# Nanobody edits against the co-chaperone DjlA N-terminal domain-containing protein

The bacterial target: MFRLKAKKDETKVILNATCLLLKVAEADQTITTDEIKITKEIISDFFDVDSDKIDLVIKNAKEANQVSTDLFESGSVLNDYFSIQDKIDFILSIYEVAYIDNNFDFLERHVITQILNIFNLDKNKIKKINKQFGNKLL

The starting nanobody, numbered sequentially rather than by an antibody scheme: QVQLQESGGGLVQAGGSLRLSCAVSGIDISDYDMYWYRQAPGKQRELVAIIDVVDITMYADSAKGRFTISRDNTKNTVYLQMDNLKPEDTAVYYCNAFSNKGEYWGQGTQVTVSS

Backbone model:
């Protein structure tokens, strides 16, 4: 399935993708029930993860984030696995987490900006993503 | 060796203006997201402004409408124009560069706003 481009190392990719989504959700130091719910839906849809396994994925990602605060580690794993289109699709999912409560705040935007840079997308693709979902504070 | 050197800080009266500069060597800032942070005594460091690799700018609420981040890639320098300064803007201001190649910090420049 094209949605699941990762091969036998899907567990590592799914873990790090979930870590990034949760870091966006916790950018203002609170993770809401709605943010957890949308994170589960994104991971289930993006990676076709069974519903009986999604809670364990969330638990493991929370534990991994407590040990490591470095976005670069998680982003580098995804950068090696994702096609350019996968990166774009995942960034769109990250924006969905950030907008779930209609309160897209400066700290969430900061985290997303760092993720965009880690994905090493060319500047034209960054401009397109920002134009589609960019919320310029000025 | 990568060096970020802030300058332009100092003492200014409330309502005044300052322009901070961050001169960078050892990297090409056109490949980096550039940030200004500040830290007041006894407080946590806080993010003030961002200019990303495609020149999209973003500001904390406390800076919005008063501060302007910019860059000159030909001089490898980032700026923070600070207008209508308030005593609560008193802090050490730090320049930061971030990319998938690394993260670098300057040593900071003191801004003091007197009432």
């Amino acid at each position: 399935m094209f949605r699941l481009k990762a091969k036998k190392d899907e567990t590592k990719v799914i873990l790090n993708a979930t870590c990034l989504l949760l870091k966006v959700a916790e950018a203002d130091q609170t993770i809401t029930t709605d943010e957890i719910k949308i994170t589960k839906e994104i991971i289930s849809d993006f990676f076709d993860v069974d519903s009986d396994k999604i809670d364990l994925v969330i638990k493991n990602a929370k534990e991994a984030n407590q040990v490591s605060t470095d976005l670069f580690e998680s982003g580098s794993v995804l950068n090696d696995y994702f096609s350019i289109q996968d990166k774009i699709d995942f960034i769109l999912s990250i924006y969905e987490v950030a907008y779930i409560d209609n309160n897209f705040d400066f700290l969430e935007r900061h985290v997303i900006t760092q993720i965009l840079n880690i994905f090493n997308l060319d500047k034209n693709k960054i401009k397109k993503i920002n134009k589609q979902f960019g919320n310029k504070l000025l | 060796q990568v060096q970020l050197q802030e300058s332009g800080g100092g003492l200014v009266q409330a309502g005044g203006s300052l322009r901070l500069s961050c001169a960078v060597s050892g990297i090409d800032i056109s490949d980096y997201d550039m940030y200004w942070y500040r830290q007041a005594p006894g407080k946590q460091r806080e993010l003030v402004a961002i200019i990303d690799v495609v020149d999209i700018t973003m500001y904390a609420d406390s800076a919005k409408g008063r501060f302007t981040i910019s860059r000159d890639n030909t001089k490898n320098t980032v700026y923070l124009q600070m207008d209508n300064l308030k005593p609560e803007d008193t802090a050490v201001y730090y320049c930061n560069a971030f990319s998938n190649k690394g993260e670098y910090w300057g040593q900071g420049t003191q801004v003091t706003v007197s009432s």

Every structure and binding outcome described here is computed, not measured.

## p.Ser30Trp

In summary, p.Ser30Trp is a predicted setback. In the starting design, the first incumbent, CDR1 residue Ser30 hydrogen-bonds through its backbone to target Lys123. The variant has no reliable pose, perhaps because the bulky indole disturbs this loop, and Ser30 stays.

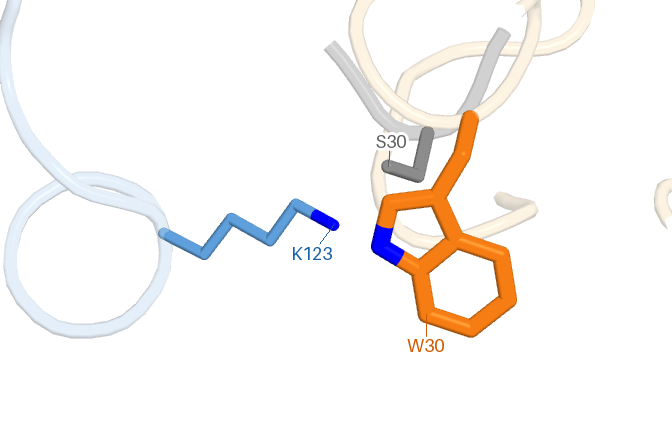
The p.Ser30Trp edit beside target Lys123, with the old side chain gray, the new one orange and target residues blue. The close-ups each come from a single predicted structure, whose polar contacts are dashed; the text goes by what most predictions agree on, which may be fewer bonds.

## p.Val54Asn + p.Ser99Lys

This variant loses predicted affinity and is dropped. Val54 in CDR2 lies against target Lys123, Ile126 and Lys127, while Ser99 in CDR3 grazes target Asn117. No dependable complex emerges. Either a polar amide on a greasy patch or a long cation replacing serine could be responsible.

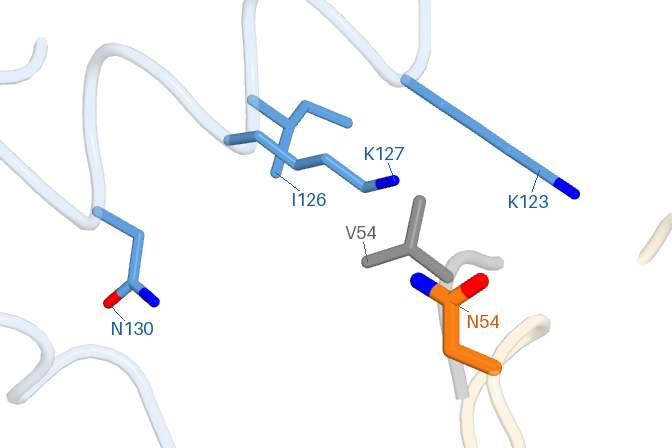
The p.Val54Asn edit with target Lys123, Ile126, Lys127 and Asn130.

## p.Met58Tyr + p.Asn100Pro

In complex with the target, this variant is predicted to bind less favorably than the incumbent, which stands. Met58 in CDR2 contacts target Phe106, Arg109 and Thr113. Asn100 in CDR3 rests on target Ile118 and makes a backbone hydrogen bond to target Asn117. Proline restricts the backbone and lacks an amide hydrogen, but the pose is uncertain and this step alone cannot separate the edits.

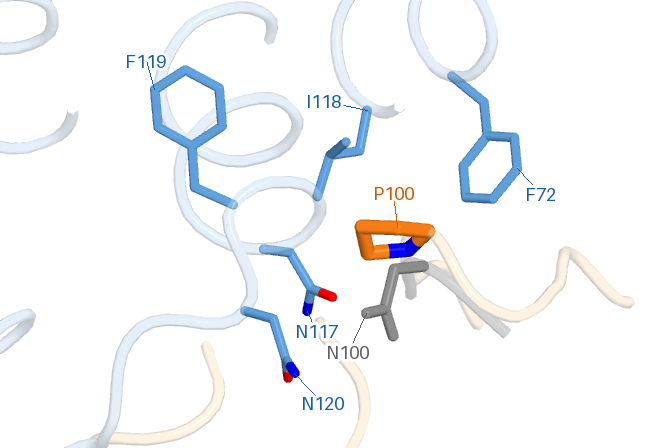
The p.Asn100Pro edit, overlaid on the earlier pose, near target Phe72 and Asn117 to Asn120.

## p.Met58Tyr

On its own, p.Met58Tyr improves predicted binding and becomes the incumbent. Tyr58 keeps methionine's contacts with target Phe106 and Arg109 but not Thr113, and binder Tyr37 gains a hydrogen bond to target His110. An aromatic ring plausibly suits both the phenyl ring and the arginine's flat, charged end. The result implicates proline in the preceding setback.

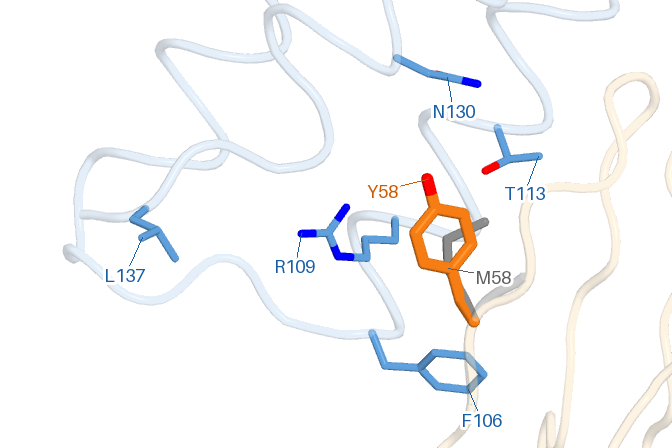
The p.Met58Tyr edit with target Phe106, Arg109, Thr113 and Asn130.

## p.Ser99Ile

The affinity prediction for p.Ser99Ile is sharply down, so serine remains. Binder Ser99 only brushes target Phe72 and Asn117, yet the isoleucine variant cannot be placed reliably. These faint contacts do not explain the loss, though a larger side chain may distort CDR3.

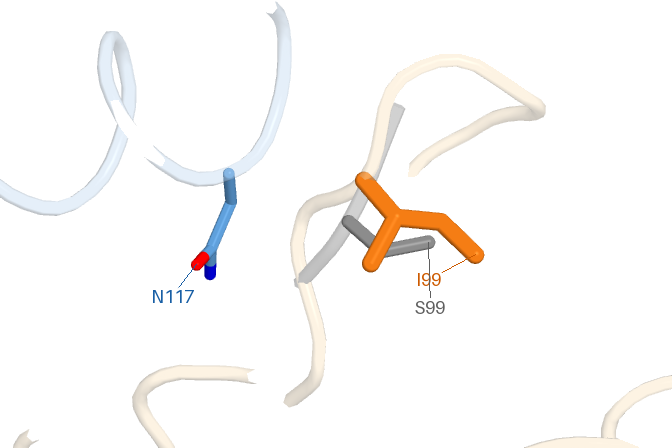
The p.Ser99Ile edit beside target Asn117.

## p.Glu103Gln

The verdict on p.Glu103Gln is a large predicted setback, and it is discarded. Glu103 in CDR3 scarcely meets target Phe72. Glutamine preserves its shape while removing its charge, and the pose becomes unreliable. The contacts offer no explanation.

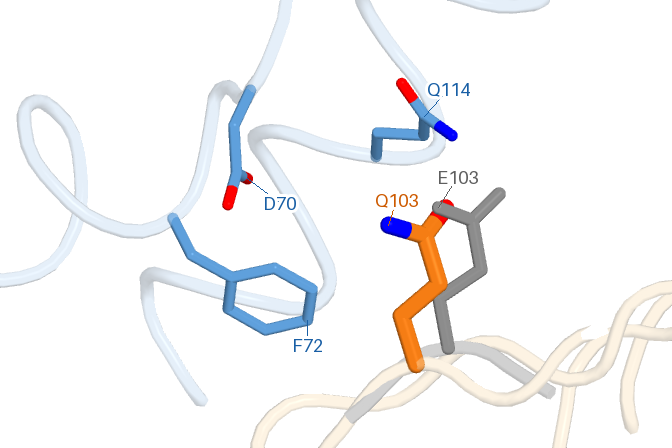
The p.Glu103Gln edit with target Asp70, Phe72 and Gln114.

## p.Tyr32His

The p.Tyr32His variant roughly keeps its predicted affinity and does not displace the incumbent. Either ring at this CDR1 position only skims target Asn117, which suggests that neither contributes much to the interface.

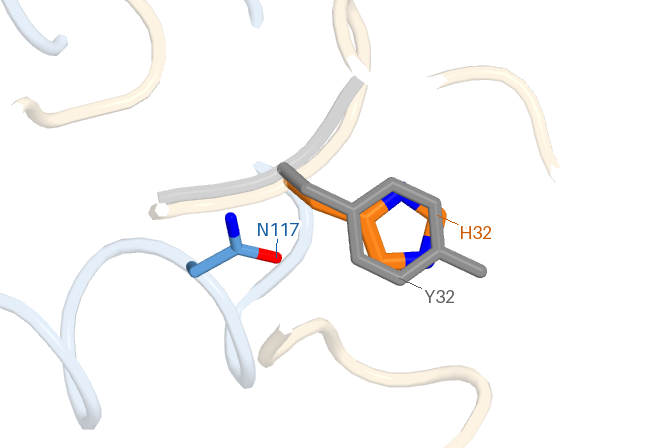
The p.Tyr32His edit beside target Asn117.

## p.Phe98Met + p.Gly102His

This variant is expected to bind far less favorably than the incumbent and is set aside. In CDR3, Phe98 sits against target Phe72, Gln114 and Ile118, and Gly102 lightly touches that same Phe72. No trustworthy pose results. Losing the flat ring or crowding the glycine position could each account for this.

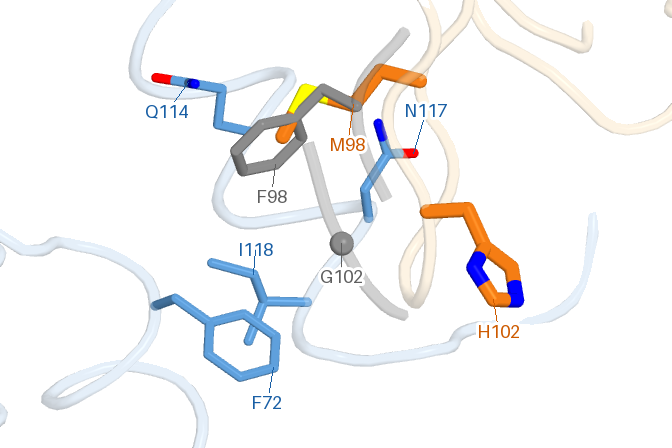
The p.Phe98Met + p.Gly102His edits with target Phe72, Gln114, Asn117 and Ile118.

## p.Val53Phe

The computed effect of p.Val53Phe is to improve binding, making it the incumbent. Val53 in CDR2 hardly reaches target Asn117, Lys123 and Ile126, whereas phenylalanine packs against all three, apparently filling spare room. Nearby, binder Asp31 gains a salt bridge to target Lys123, and binder Tyr35 a hydrogen bond to target Thr113. Binder Asp52 settles against that threonine and gives up its hydrogen bond to target Asn130.

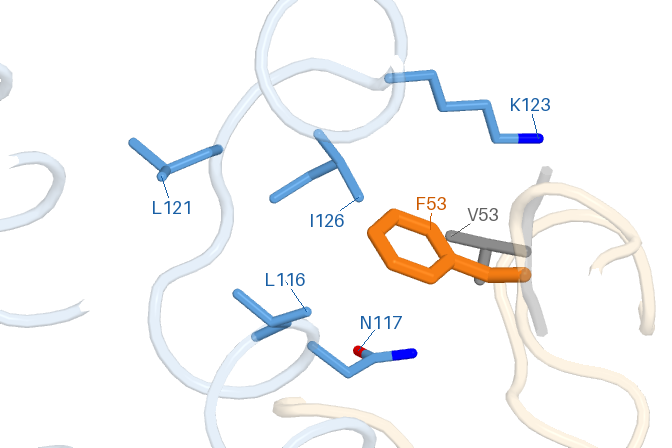
The p.Val53Phe edit with target Leu116, Asn117, Leu121, Lys123 and Ile126.

## p.Ser99Arg

Predicted affinity falls steeply with p.Ser99Arg, which is not retained. Serine's marginal contacts with target Phe72 and Asn117 give way to an uncertain pose. Isoleucine and arginine now both fare badly at binder position 99, as does the pair containing lysine, so size is a likelier cause than charge.

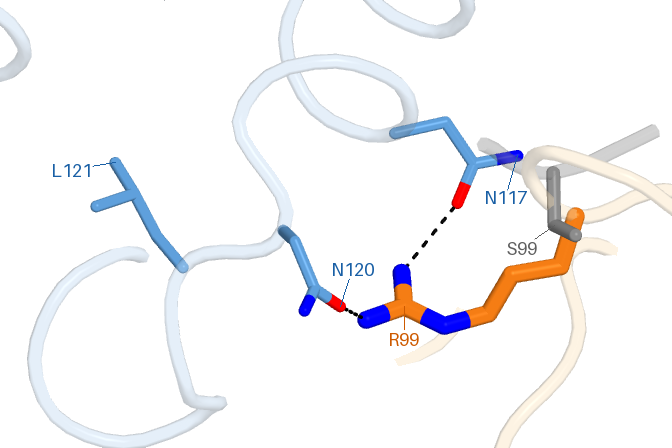
The p.Ser99Arg edit with target Asn117, Asn120 and Leu121.

## p.Ser30Asn + p.Gly102Ile

Overall, this pair is a large predicted setback, and the incumbent holds. Binder Ser30 supplies the backbone hydrogen bond to target Lys123, and binder Gly102 borders target Phe72. The variant yields no credible pose. Both positions may need small residues, although the edit at 102 is not isolated.

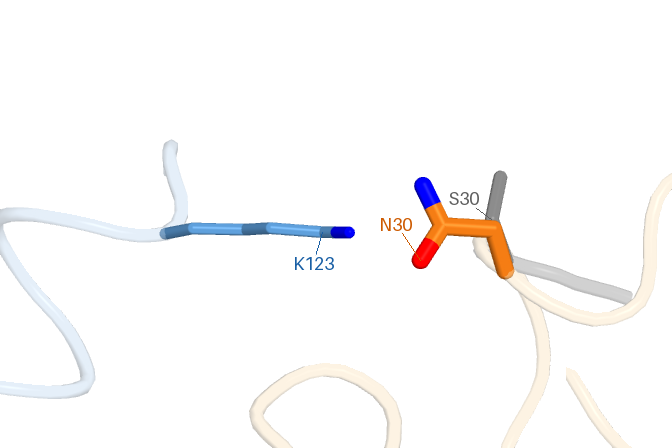
The p.Ser30Asn edit, overlaid on the earlier pose, beside target Lys123.

## p.Asp52Ser + p.Ile56Val

This variant gains predicted affinity and takes over as incumbent. Both CDR2 side chains shrink. Ser52 only grazes target Thr113, where aspartate packs, and Val56 lies against target Leu138, whereas isoleucine merely brushes target Asn130. Binder Tyr58 also reaches Leu138, while it and binder Tyr35 lose the interactions they have with Thr113 in the previous incumbent. New hydrophobic contact may outweigh those losses, but neither edit can be credited alone.

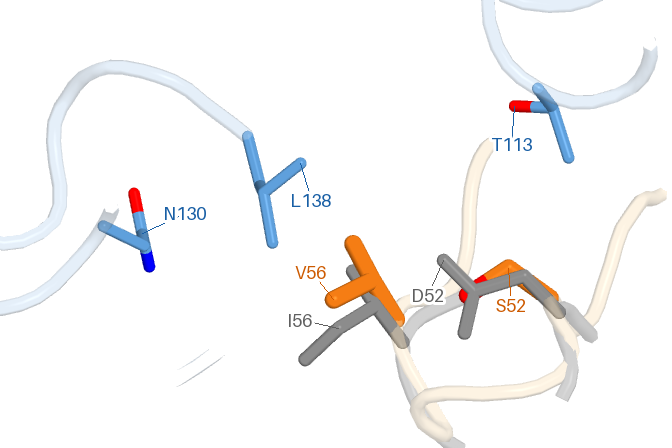
The p.Asp52Ser + p.Ile56Val edits with target Thr113, Asn130 and Leu138.

## p.Asp31Glu + p.Ser52Asp

In the modelled complex, this variant binds far less favorably than the incumbent and is rejected. Asp31 in CDR1 makes a backbone hydrogen bond to target Asn117 and a salt bridge to target Lys123. Glutamate, equally charged but longer, keeps neither. Binder Asp52 barely meets target Thr113 and Asn130. Binder Val56 and Tyr58 leave target Leu138, and binder Phe53 loses a contact with target Leu116. Either edit could drive this shift.

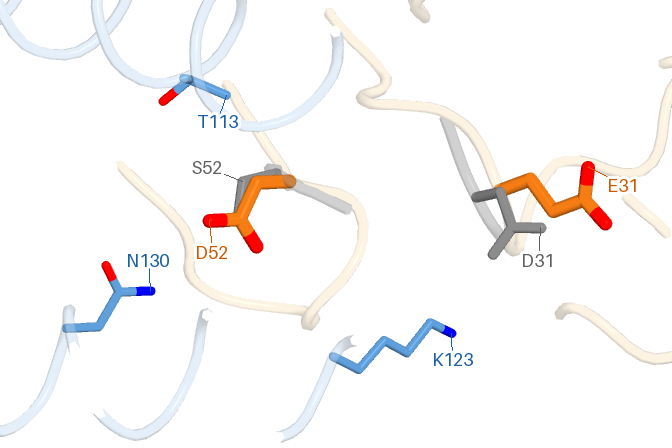
The p.Asp31Glu + p.Ser52Asp edits with target Thr113, Lys123 and Asn130.

## p.Phe98Ile

What p.Phe98Ile does to predicted binding is reduce it greatly, so phenylalanine stays. Binder Phe98 covers target Phe72, Gln114 and Ile118 and now also hydrogen-bonds through its backbone to target Asn117. Isoleucine leaves the pose unresolved. Consistent with the earlier pair containing methionine, hydrophobicity without the broad ring seems insufficient.

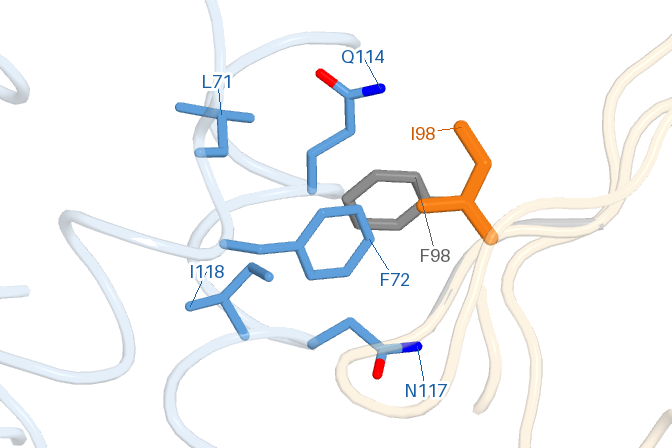
The p.Phe98Ile edit, overlaid on the earlier pose, with target Leu71, Phe72, Gln114, Asn117 and Ile118.

## p.Tyr58Ile

The predicted affinity of p.Tyr58Ile is far lower, and tyrosine is kept. Binder Ile58 still contacts target Phe106 and Arg109 but misses Leu138, and binder Phe98 loses its backbone hydrogen bond to target Asn117. Since tyrosine also outperforms methionine, this site appears to prefer a large aromatic side chain.

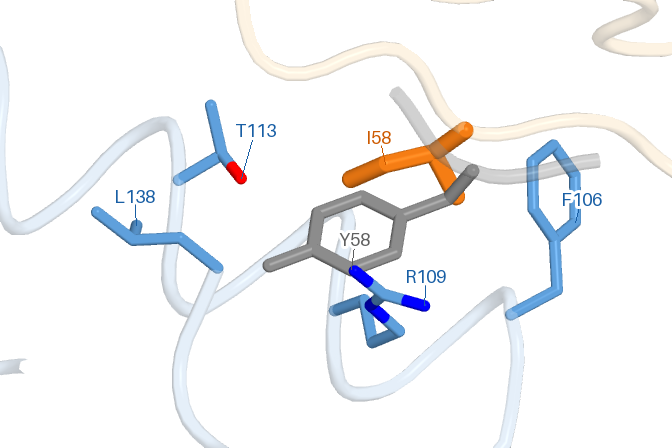
The p.Tyr58Ile edit with target Phe106, Arg109, Thr113 and Leu138.

## The resulting design

The best design carries p.Asp52Ser + p.Val53Phe + p.Ile56Val + p.Met58Tyr, all in CDR2. It has a confidently modelled interface and is predicted to bind far better than the start.

Its sequence: QVQLQESGGGLVQAGGSLRLSCAVSGIDISDYDMYWYRQAPGKQRELVAIISFVDVTYYADSAKGRFTISRDNTKNTVYLQMDNLKPEDTAVYYCNAFSNKGEYWGQGTQVTVSS

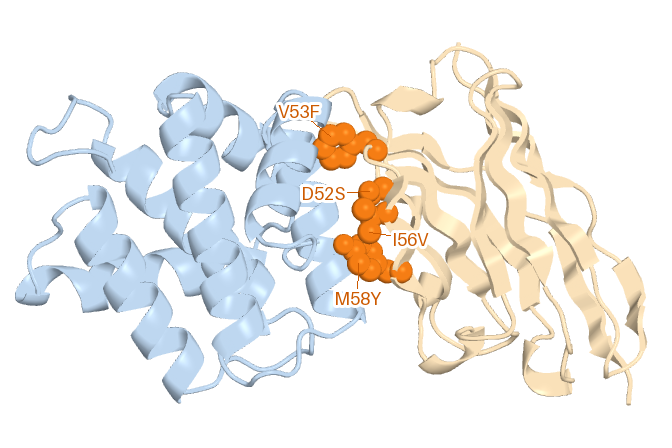
The whole final complex, with the target pale blue, the binder pale orange and side chains that differ from the start as orange spheres.

## What the target wants from a binder

The predictions favor aromatic binder residues on three largely helical patches of the target: Tyr58 on Phe106, Arg109 and the loop residue Leu138; Phe53 on Leu116, Asn117, Lys123 and Ile126; and Phe98 on Phe72, Gln114 and Ile118. Binder Val54 and Val56 add compact hydrophobic contacts, with a small Ser52 nearby. Binder Tyr35, Leu47, Ile50 and Ala60, all untested, cover target Phe106 and His110.

The modelled polar contacts center on two target residues. Asn117 hydrogen-bonds with binder Asp33 and the backbones of Asp31, Phe98 and Asn100, while Lys123 engages the binder's Ser30 backbone and Asp31 carboxylate.

The predictions disfavor aliphatic replacements at binder positions 58 and 98, bulk at 30 and 99, proline at 100 and glutamine at 103. Changes to binder Asp31, Val54 and Gly102 fare poorly only in pairs, so the case for preserving them is weaker. A faint contact is no guarantee of room: a larger side chain is predicted to help at position 53 but to do considerable harm at 99.